The target is a DUF4279 domain-containing protein from Pseudomonas.

Target sequence: MNSSTYRLTFHIQHPTIPASEIEASLSFPTRISQSSGAHRKTKSGKILEGTYACTSIIFLLHRTPLKFEETPIEKKIEESIDKLDTDYLKTLANSGGKCSFIAGVYSDQNIAFSLDLRIIERLAADKIGVKFDFYGGPE

Starting minibinder sequence: MKARFRALLRALRERGIPKERAIILLSHLSEDEIDEMIDYLDLPNAFEEFVEELQEAVDEAEQ

Predicted structure:
């Protein structure tokens, strides 16, 4: 299984809390930060029509793609939870926020991995979702 | 890299960008920018904003 890799990011959406407040509570670098009610714009500052309906932030958890056989995704998820302020994340969820890991999975072969019950229970207790996006396919 | 490129190409074509144009646009991106654009597939507003900026940058470079 030497060609299969993944990238893991952590996503937060919230209907009202501005992105700067959420970023101040977490210590990961961000890919993008957009605050509820702010005018839509490109990174270069071009103003677009409308405002953002909710705050959206993508946090980067690692710099390069990871190989499944070297770093099982369950282990990476657990390491990341250990670095998150899970009490704060629960306050976000209780006020309408949504927090999730998103795993981009890149494989040209069949792949299998698992999340054992202990990790599923931690995710549920901390109100964290997981989404898997599969990329690749048969030749 | 090929799977990421194909996924972005499909996403651009689904939004009406011709294949030849999409290839040109993606050819201007670094590997890190490809990963950034992939991350935006799950945040459609960010994807559209990225594409708008990319199209303008490519159009300006080709004047």
């Amino acid at each position: 299984m030497n060609s299969s890799t993944y990238r893991l990011t952590f996503h937060i959406q919230h209907p009202t809390i501005p992105a700067s407040e959420i970023e101040a509570s977490l210590s990961f670098p961000t890919r993008i930060s957009q605050s509820s009610g702010a005018h839509r714009k490109t990174k270069s500052g071009k103003i677009l029509e409308g405002t953002y309906a909710c705050t959206s932030i993508i946090f980067l958890l690692h710099r390069t793609p990871l190989k499944f056989e070297e770093t099982p995704i369950e282990k990476k998820i657990e390491e990341s939870i250990d670095k998150l302020d899970t009490d704060y994340l629960k306050t976000l969820a209780n006020s309408g926020g949504k927090c999730s890991f998103i795993a981009g999975v890149y494989s040209d072969q069949n792949i299998a991995f698992s999340l054992d019950l202990r990790i599923i229970e931690r995710l549920a207790a901390d109100k964290i979702g997981v989404k898997f996006d599969f990329y690749g396919g048969p030749e | 890299m090929k799977a990421r490129f194909r996924a972005l190409l499909r996403a651009l074509r689904e939004r009406g960008i011709p294949k030849e144009r999409a290839i040109i646009l993606l050819s201007h991106l670094s590997e890190d920018e490809i990963d950034e654009m992939i991350d935006y597939l799950d945040l459609p507003n960010a994807f559209e904003e990225f594409v708008e900026e990319l199209q303008e940058a490519v159009d300006e470079a080709e004047q």

All structures and binding effects described here are computational predictions, not measurements.

The binder mutations Ile38Met/Tyr40His/Glu53Asp are expected to weaken binding greatly relative to the parent, the best design so far. No reliable complex emerges, so only the old contacts can be examined. Binder Tyr40, in helix 3, rests against target Arg31, Ile32 and Ile58, while binder Glu53, in helix 4, hydrogen bonds to the target loop at Lys43 and Ser44. A smaller, more polar histidine may cover the isoleucines poorly, but its effect is not isolated.

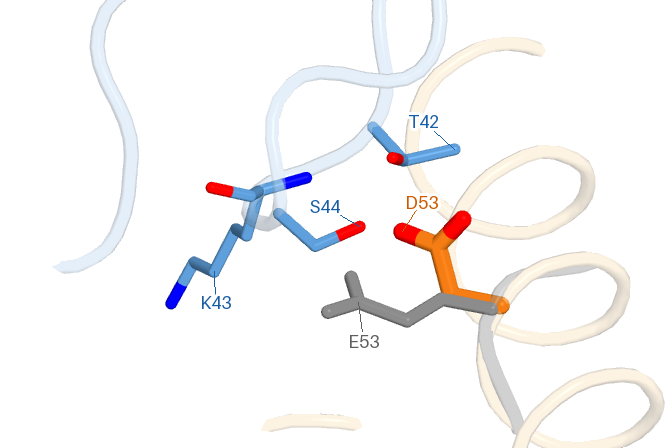
Glu53Asp overlaid on the parent's pose near target Thr42, Lys43 and Ser44, with the old side chain gray, the new one orange and target residues blue. Throughout, dashed lines are the polar contacts of just the one model drawn; the text counts only contacts that most of the models share.

For Asp39Asn/Glu49Asp/Glu53Val, predicted binding deteriorates sharply relative to the parent, and the binder's placement is uncertain. In the parent, binder Asp39 forms salt bridges with target Arg7 and Arg31, and binder Glu49 pairs with target Arg40. Asparagine lacks the charge, aspartate shortens the reach, and valine has no side-chain oxygen for the loop, so several polar anchors probably suffer together.

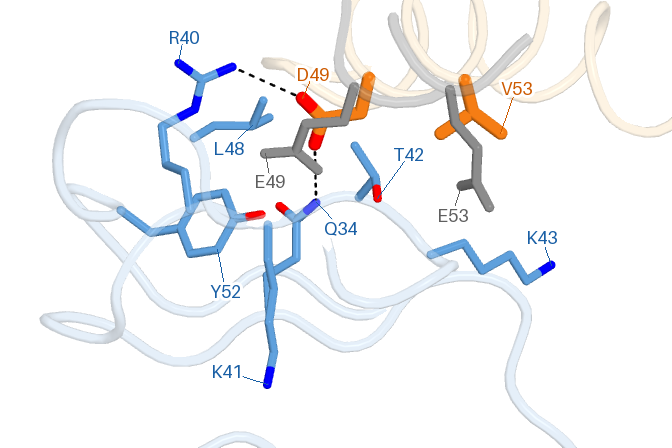
Glu49Asp and Glu53Val with target Gln34, Arg40, Thr42, Lys43 and Tyr52.

Once Asp39Tyr/Tyr40Met/Glu53Leu is introduced, the binder is predicted to grip the target far more loosely than the parent does. There is no dependable model of the new contacts. The mutations remove two carboxylates that face arginines and hydrogen-bond donors, along with the ring covering the target isoleucines, and any of these losses could contribute.

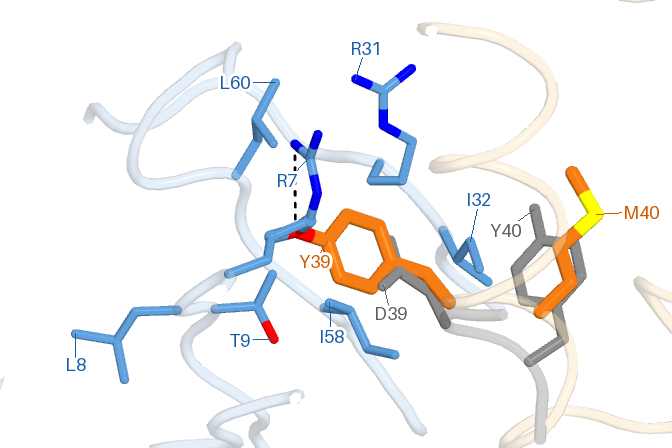
Asp39Tyr and Tyr40Met with target Arg7, Arg31, Ile32 and Ile58.

Leu41Val/Asn45Tyr/Ala46Val in the binder greatly weakens computed binding and leaves the complex undefined. The original residues only graze the target, at Tyr135, Arg40, and Ile32 and Gln34 respectively, so lost contacts do not explain the result. Added bulk at the start of helix 4, or valine's low helix propensity, may be responsible.

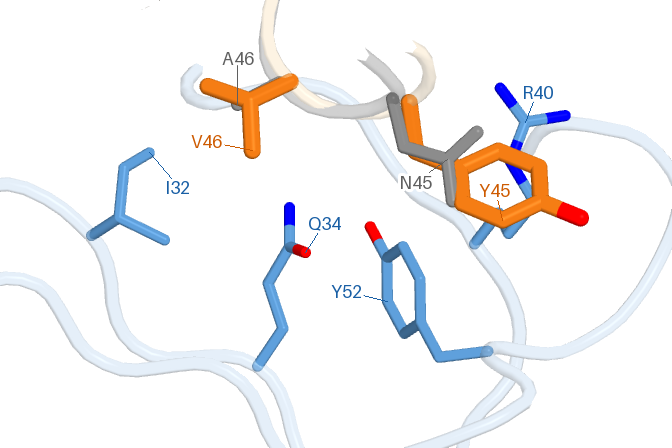
Asn45Tyr and Ala46Val with target Ile32, Gln34, Arg40 and Tyr52.

According to the prediction, Asn45Asp/Glu49Ser/Glu52Asp makes the binder much worse at holding the target. Binder Asp45 gains a salt bridge to target Arg40, but binder positions 48 and 49 lose theirs. The short Ser49 also gives up hydrogen bonds to target Gln34 and Tyr52, and binder Asp52 no longer reaches target Thr42 or Lys46. One new ion pair apparently cannot replace the network made by the longer glutamates.

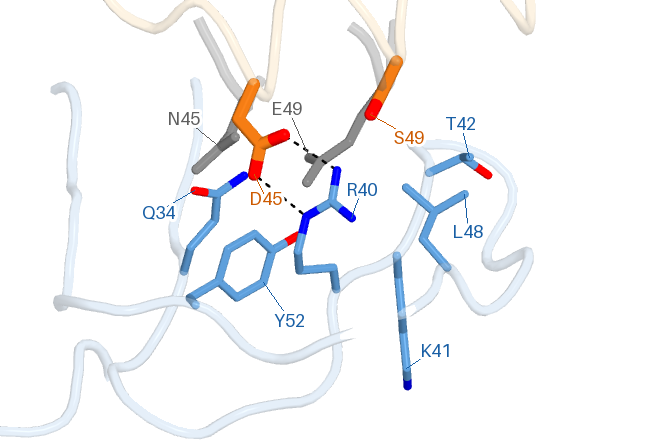
Glu49Ser and Asn45Asp with target Gln34, Arg40, Leu48 and Tyr52.

The Ala3His/Asn45Asp/Glu53Asp variant's predicted affinity increases, and it replaces the starting design as the parent. Binder His3, in helix 1, keeps alanine's contact with target Tyr135, reaches Gly136 and hydrogen bonds to Asp108. Binder Asp45 settles against target Arg40 and Tyr52, with a backbone hydrogen bond to the arginine. Binder Asp53 retains the loop hydrogen bonds and adds one to target Thr42, suggesting that a short carboxylate fits there. Both aspartate mutations also occur in earlier, weaker variants, and none of the three can be credited alone.

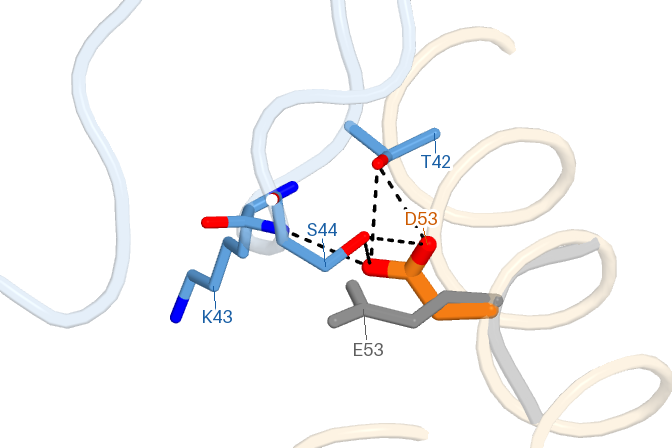
Glu53Asp with target Thr42, Lys43 and Ser44.

Arg4Met/Glu36Asp/Ile38Met is expected to weaken binding relative to this new parent. Binder Met4 still lies against target Tyr106, and binder Met38 adds that ring to its contact with target Tyr135. However, the shorter acid at binder position 36 switches its salt bridge from target Lys43 to Arg31, and binder Tyr40 loses its hydrogen bond to target Lys43 and its contact with Ile58. These losses may outweigh the extra packing.

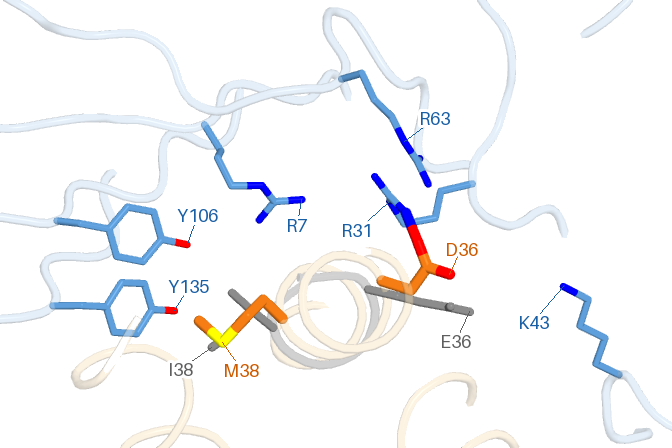
Ile38Met and Glu36Asp with target Arg31, Lys43, Tyr106 and Tyr135.

With Tyr40Val/Glu48Asp/Asp53Asn, modelled binding falls far below the parent's. Binder Val40 contacts only target Ile32, losing tyrosine's broader packing and its hydrogen bonds to target Arg31 and Lys43. Binder Asp48 no longer forms a salt bridge with target Arg40, and binder Asn53 hydrogen bonds only to the backbone of target Lys43. Reduced reach and lost charge probably both matter.

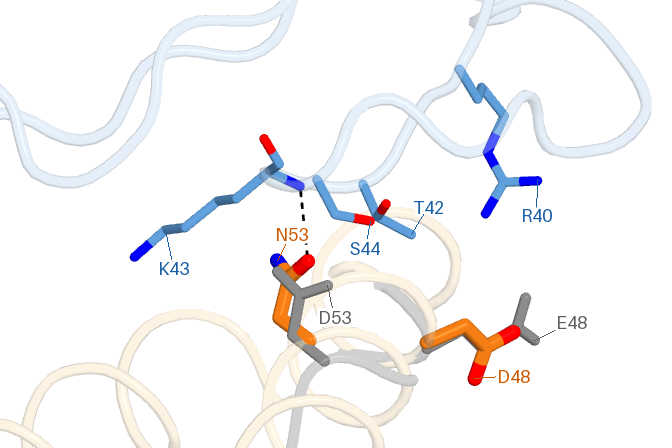
Asp53Asn and Glu48Asp with target Arg40, Thr42, Lys43 and Ser44.

Once Asp45Ile/Glu49Gln/Glu52Gln is made, the predicted grip is much looser than the parent's, with no clear bound arrangement. Helix 4 loses three negative charges facing the basic target loop. Glutamine preserves glutamate's length but cannot form its salt bridges to target Arg40 and Lys46, which suggests that shape alone is insufficient.

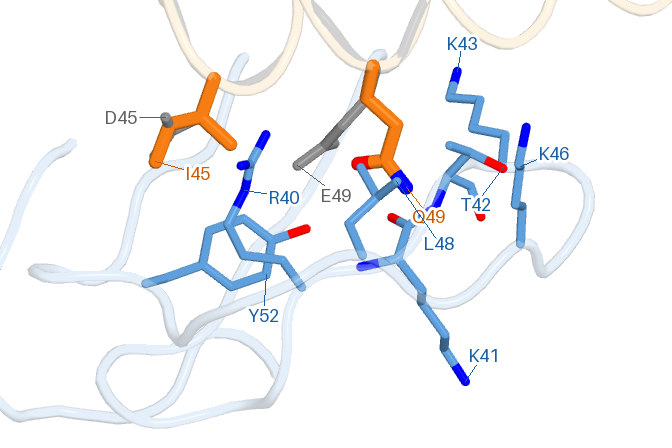
Glu49Gln and Asp45Ile overlaid on the parent's pose near target Arg40, Thr42, Lys46 and Tyr52.

Asp39Glu/Tyr40Trp/Leu43Glu in the binder severely weakens predicted binding, and the new contacts cannot be assigned. A longer acid may misalign with target Arg7 and Arg31, while tryptophan is bulkier than tyrosine and lacks its hydroxyl. Binder Leu43, a loop residue lying against target Ser56, becomes a charged group that could be costly to bury.

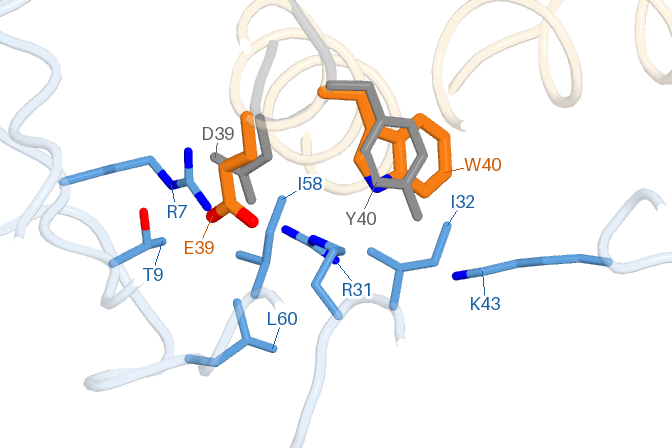
Tyr40Trp and Asp39Glu overlaid on the parent's pose near target Arg7, Arg31, Ile32 and Ile58.

The prediction indicates that Asp39Glu/Leu43Asp/Asp53Glu leaves the binder far worse at holding the target, without a trustworthy docked structure. Binder Glu53 engages the target loop in the starting design, so suspicion falls more on the other two mutations. As in the previous variant, lengthening binder Asp39 cannot be separated from making Leu43 acidic.

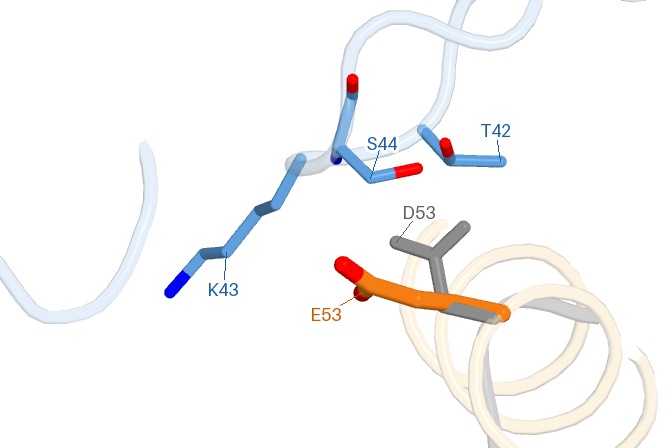
Asp53Glu overlaid on the parent's pose near target Thr42, Lys43 and Ser44.

The Asp42Asn/Glu49Tyr/Asp53His variant's computed affinity drops steeply, and its binding mode is unresolved. Neutralizing binder Asp42 could relieve repulsion from target Asp133, but sacrifices the salt bridge to target Lys131. The two new rings replace carboxylates that engage target Arg40 and Thr42 through Ser44, and may also crowd that loop.

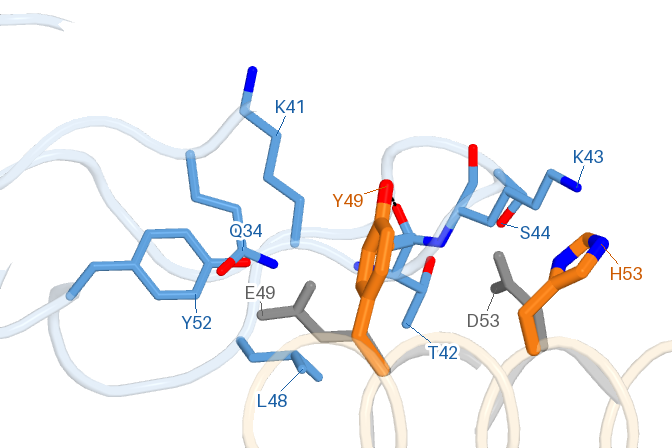
Glu49Tyr and Asp53His with target Gln34, Thr42, Ser44 and Tyr52.

Asp39Val/Glu48Ala/Glu56Met is expected to weaken binding greatly and yields no convincing complex. Binder Glu56 only brushes target Lys46 in the parent. The likelier cause is removal of the salt bridges from binder Asp39 and Glu48 to target Arg7, Arg31 and Arg40.

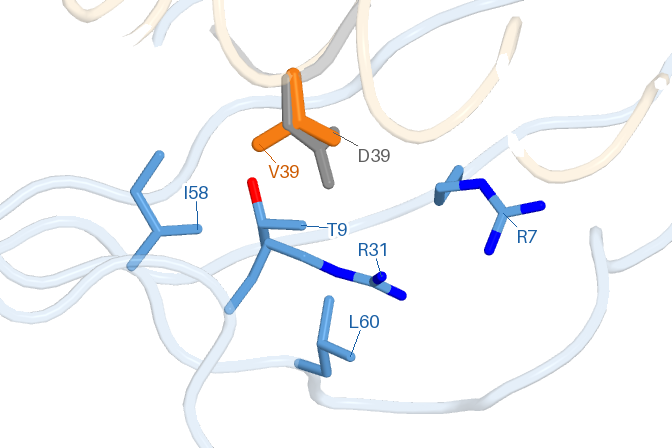
Asp39Val with target Arg7, Thr9, Arg31 and Ile58.

For Lys2Arg/Glu36Arg/Glu48Met, predicted binding deteriorates sharply against the parent, and the binder cannot be placed reliably. Binder position 2 keeps the positive charge that pairs with target Asp108. By contrast, binder Arg36 may be repelled by target Arg31 and Lys43, and binder Met48 cannot form an ion pair with target Arg40.

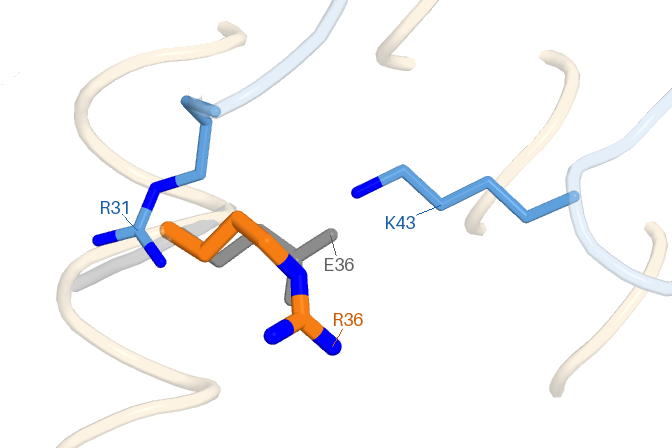
Glu36Arg overlaid on the parent's pose near target Arg31 and Lys43.

Once Tyr40Ala/Leu41Ile/Asp42Ser is in place, the binder is modelled to hold the target much more loosely than the parent does. Binder Ala40 scarcely reaches target Ile32, and binder Ile41 loses a marginal contact with target Tyr135. Binder Ser42 offers target Lys131 a hydrogen bond in place of a salt bridge. Contacts gained elsewhere apparently fail to compensate for the missing ring and charge.

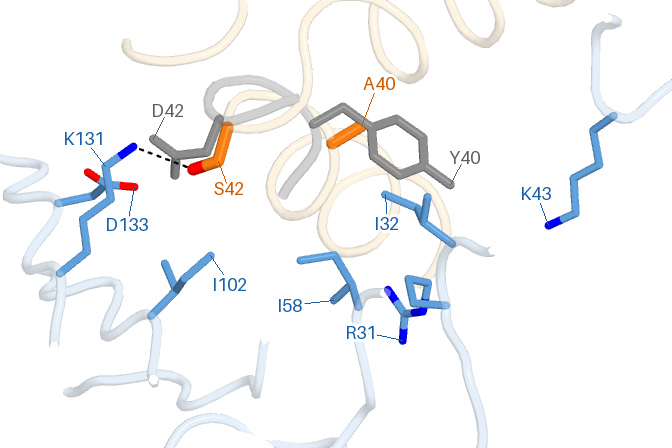
Asp42Ser and Tyr40Ala with target Arg31, Ile32, Ile58, Lys131 and Asp133.

Met1Asn/Asp32Glu/Ile38Met in the binder strengthens predicted binding, and all three mutations are kept. Binder Met38 spans target Tyr106 and Tyr135, whereas isoleucine packs only against the latter, and binder Leu43 regains contact with target Ile58. Binder Asn1 merely skims target Tyr106, while salt bridges from binder positions 32 and 6 to target Arg31 and Glu139, respectively, are lost. Flexible methionine packing against two aromatic rings is a plausible source of the gain, although Ile38Met also appears in two weaker variants and is never tested alone.

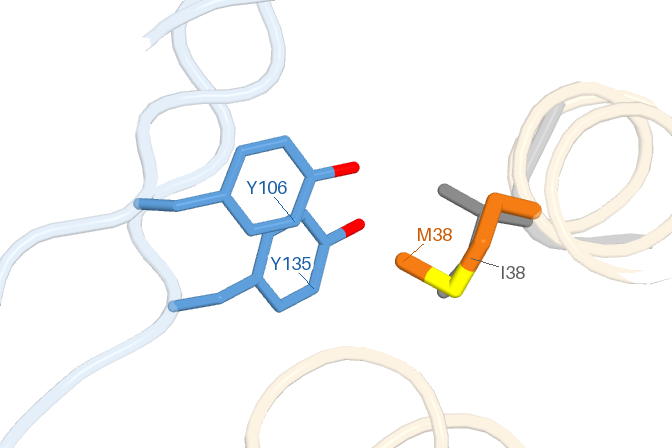
Ile38Met with target Tyr106 and Tyr135.

This last variant is the best overall, carrying Met1Asn/Ala3His/Asp32Glu/Ile38Met/Asn45Asp/Glu53Asp. It is predicted to bind far better than the starting design, and its interface is modelled with confidence.

Final sequence: NKHRFRALLRALRERGIPKERAIILLSHLSEEEIDEMMDYLDLPDAFEEFVEDLQEAVDEAEQ

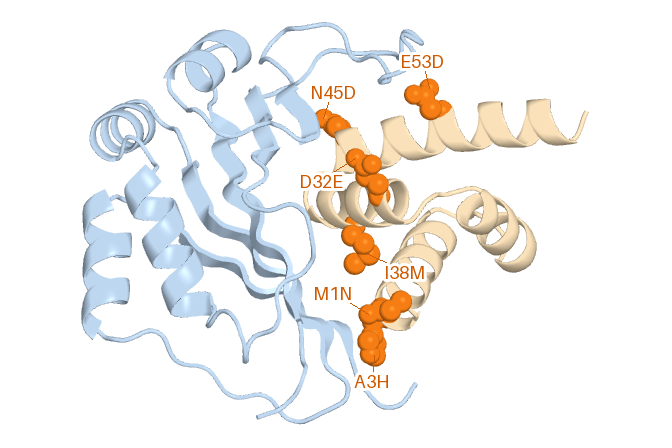
The final complex, with the target pale blue, the binder pale orange and side chains that differ from the start as orange spheres.

The predictions favor a binder that meets this target's basic residues with acids of suitable length. In helix 3, binder Asp39 pairs with target Arg7 and Arg31, Glu36 with target Lys43, and Asp42 with target Lys131. In helix 4, binder Asp45, Glu48 and Glu49 gather around target Arg40, Glu52 reaches target Lys46, and Asp53 accepts hydrogen bonds from target Thr42 through Ser44. For packing, they favor binder Tyr40 over target Ile32 and Ile58, a nonpolar Leu43 beside it, and Met38 against the two target tyrosines, with binder His3 hydrogen bonding to target Asp108.

Because mutations always come in threes, each preference is an inference. Still, every variant that replaces binder Asp39, Tyr40 or Glu49 is predicted to bind far worse, even when the substitution is conservative. The predictions also argue against shortening or neutralizing binder Glu48 and Glu52, placing an acid at position 43 or a positive charge at 36, and removing the carboxylate at 42 or 53.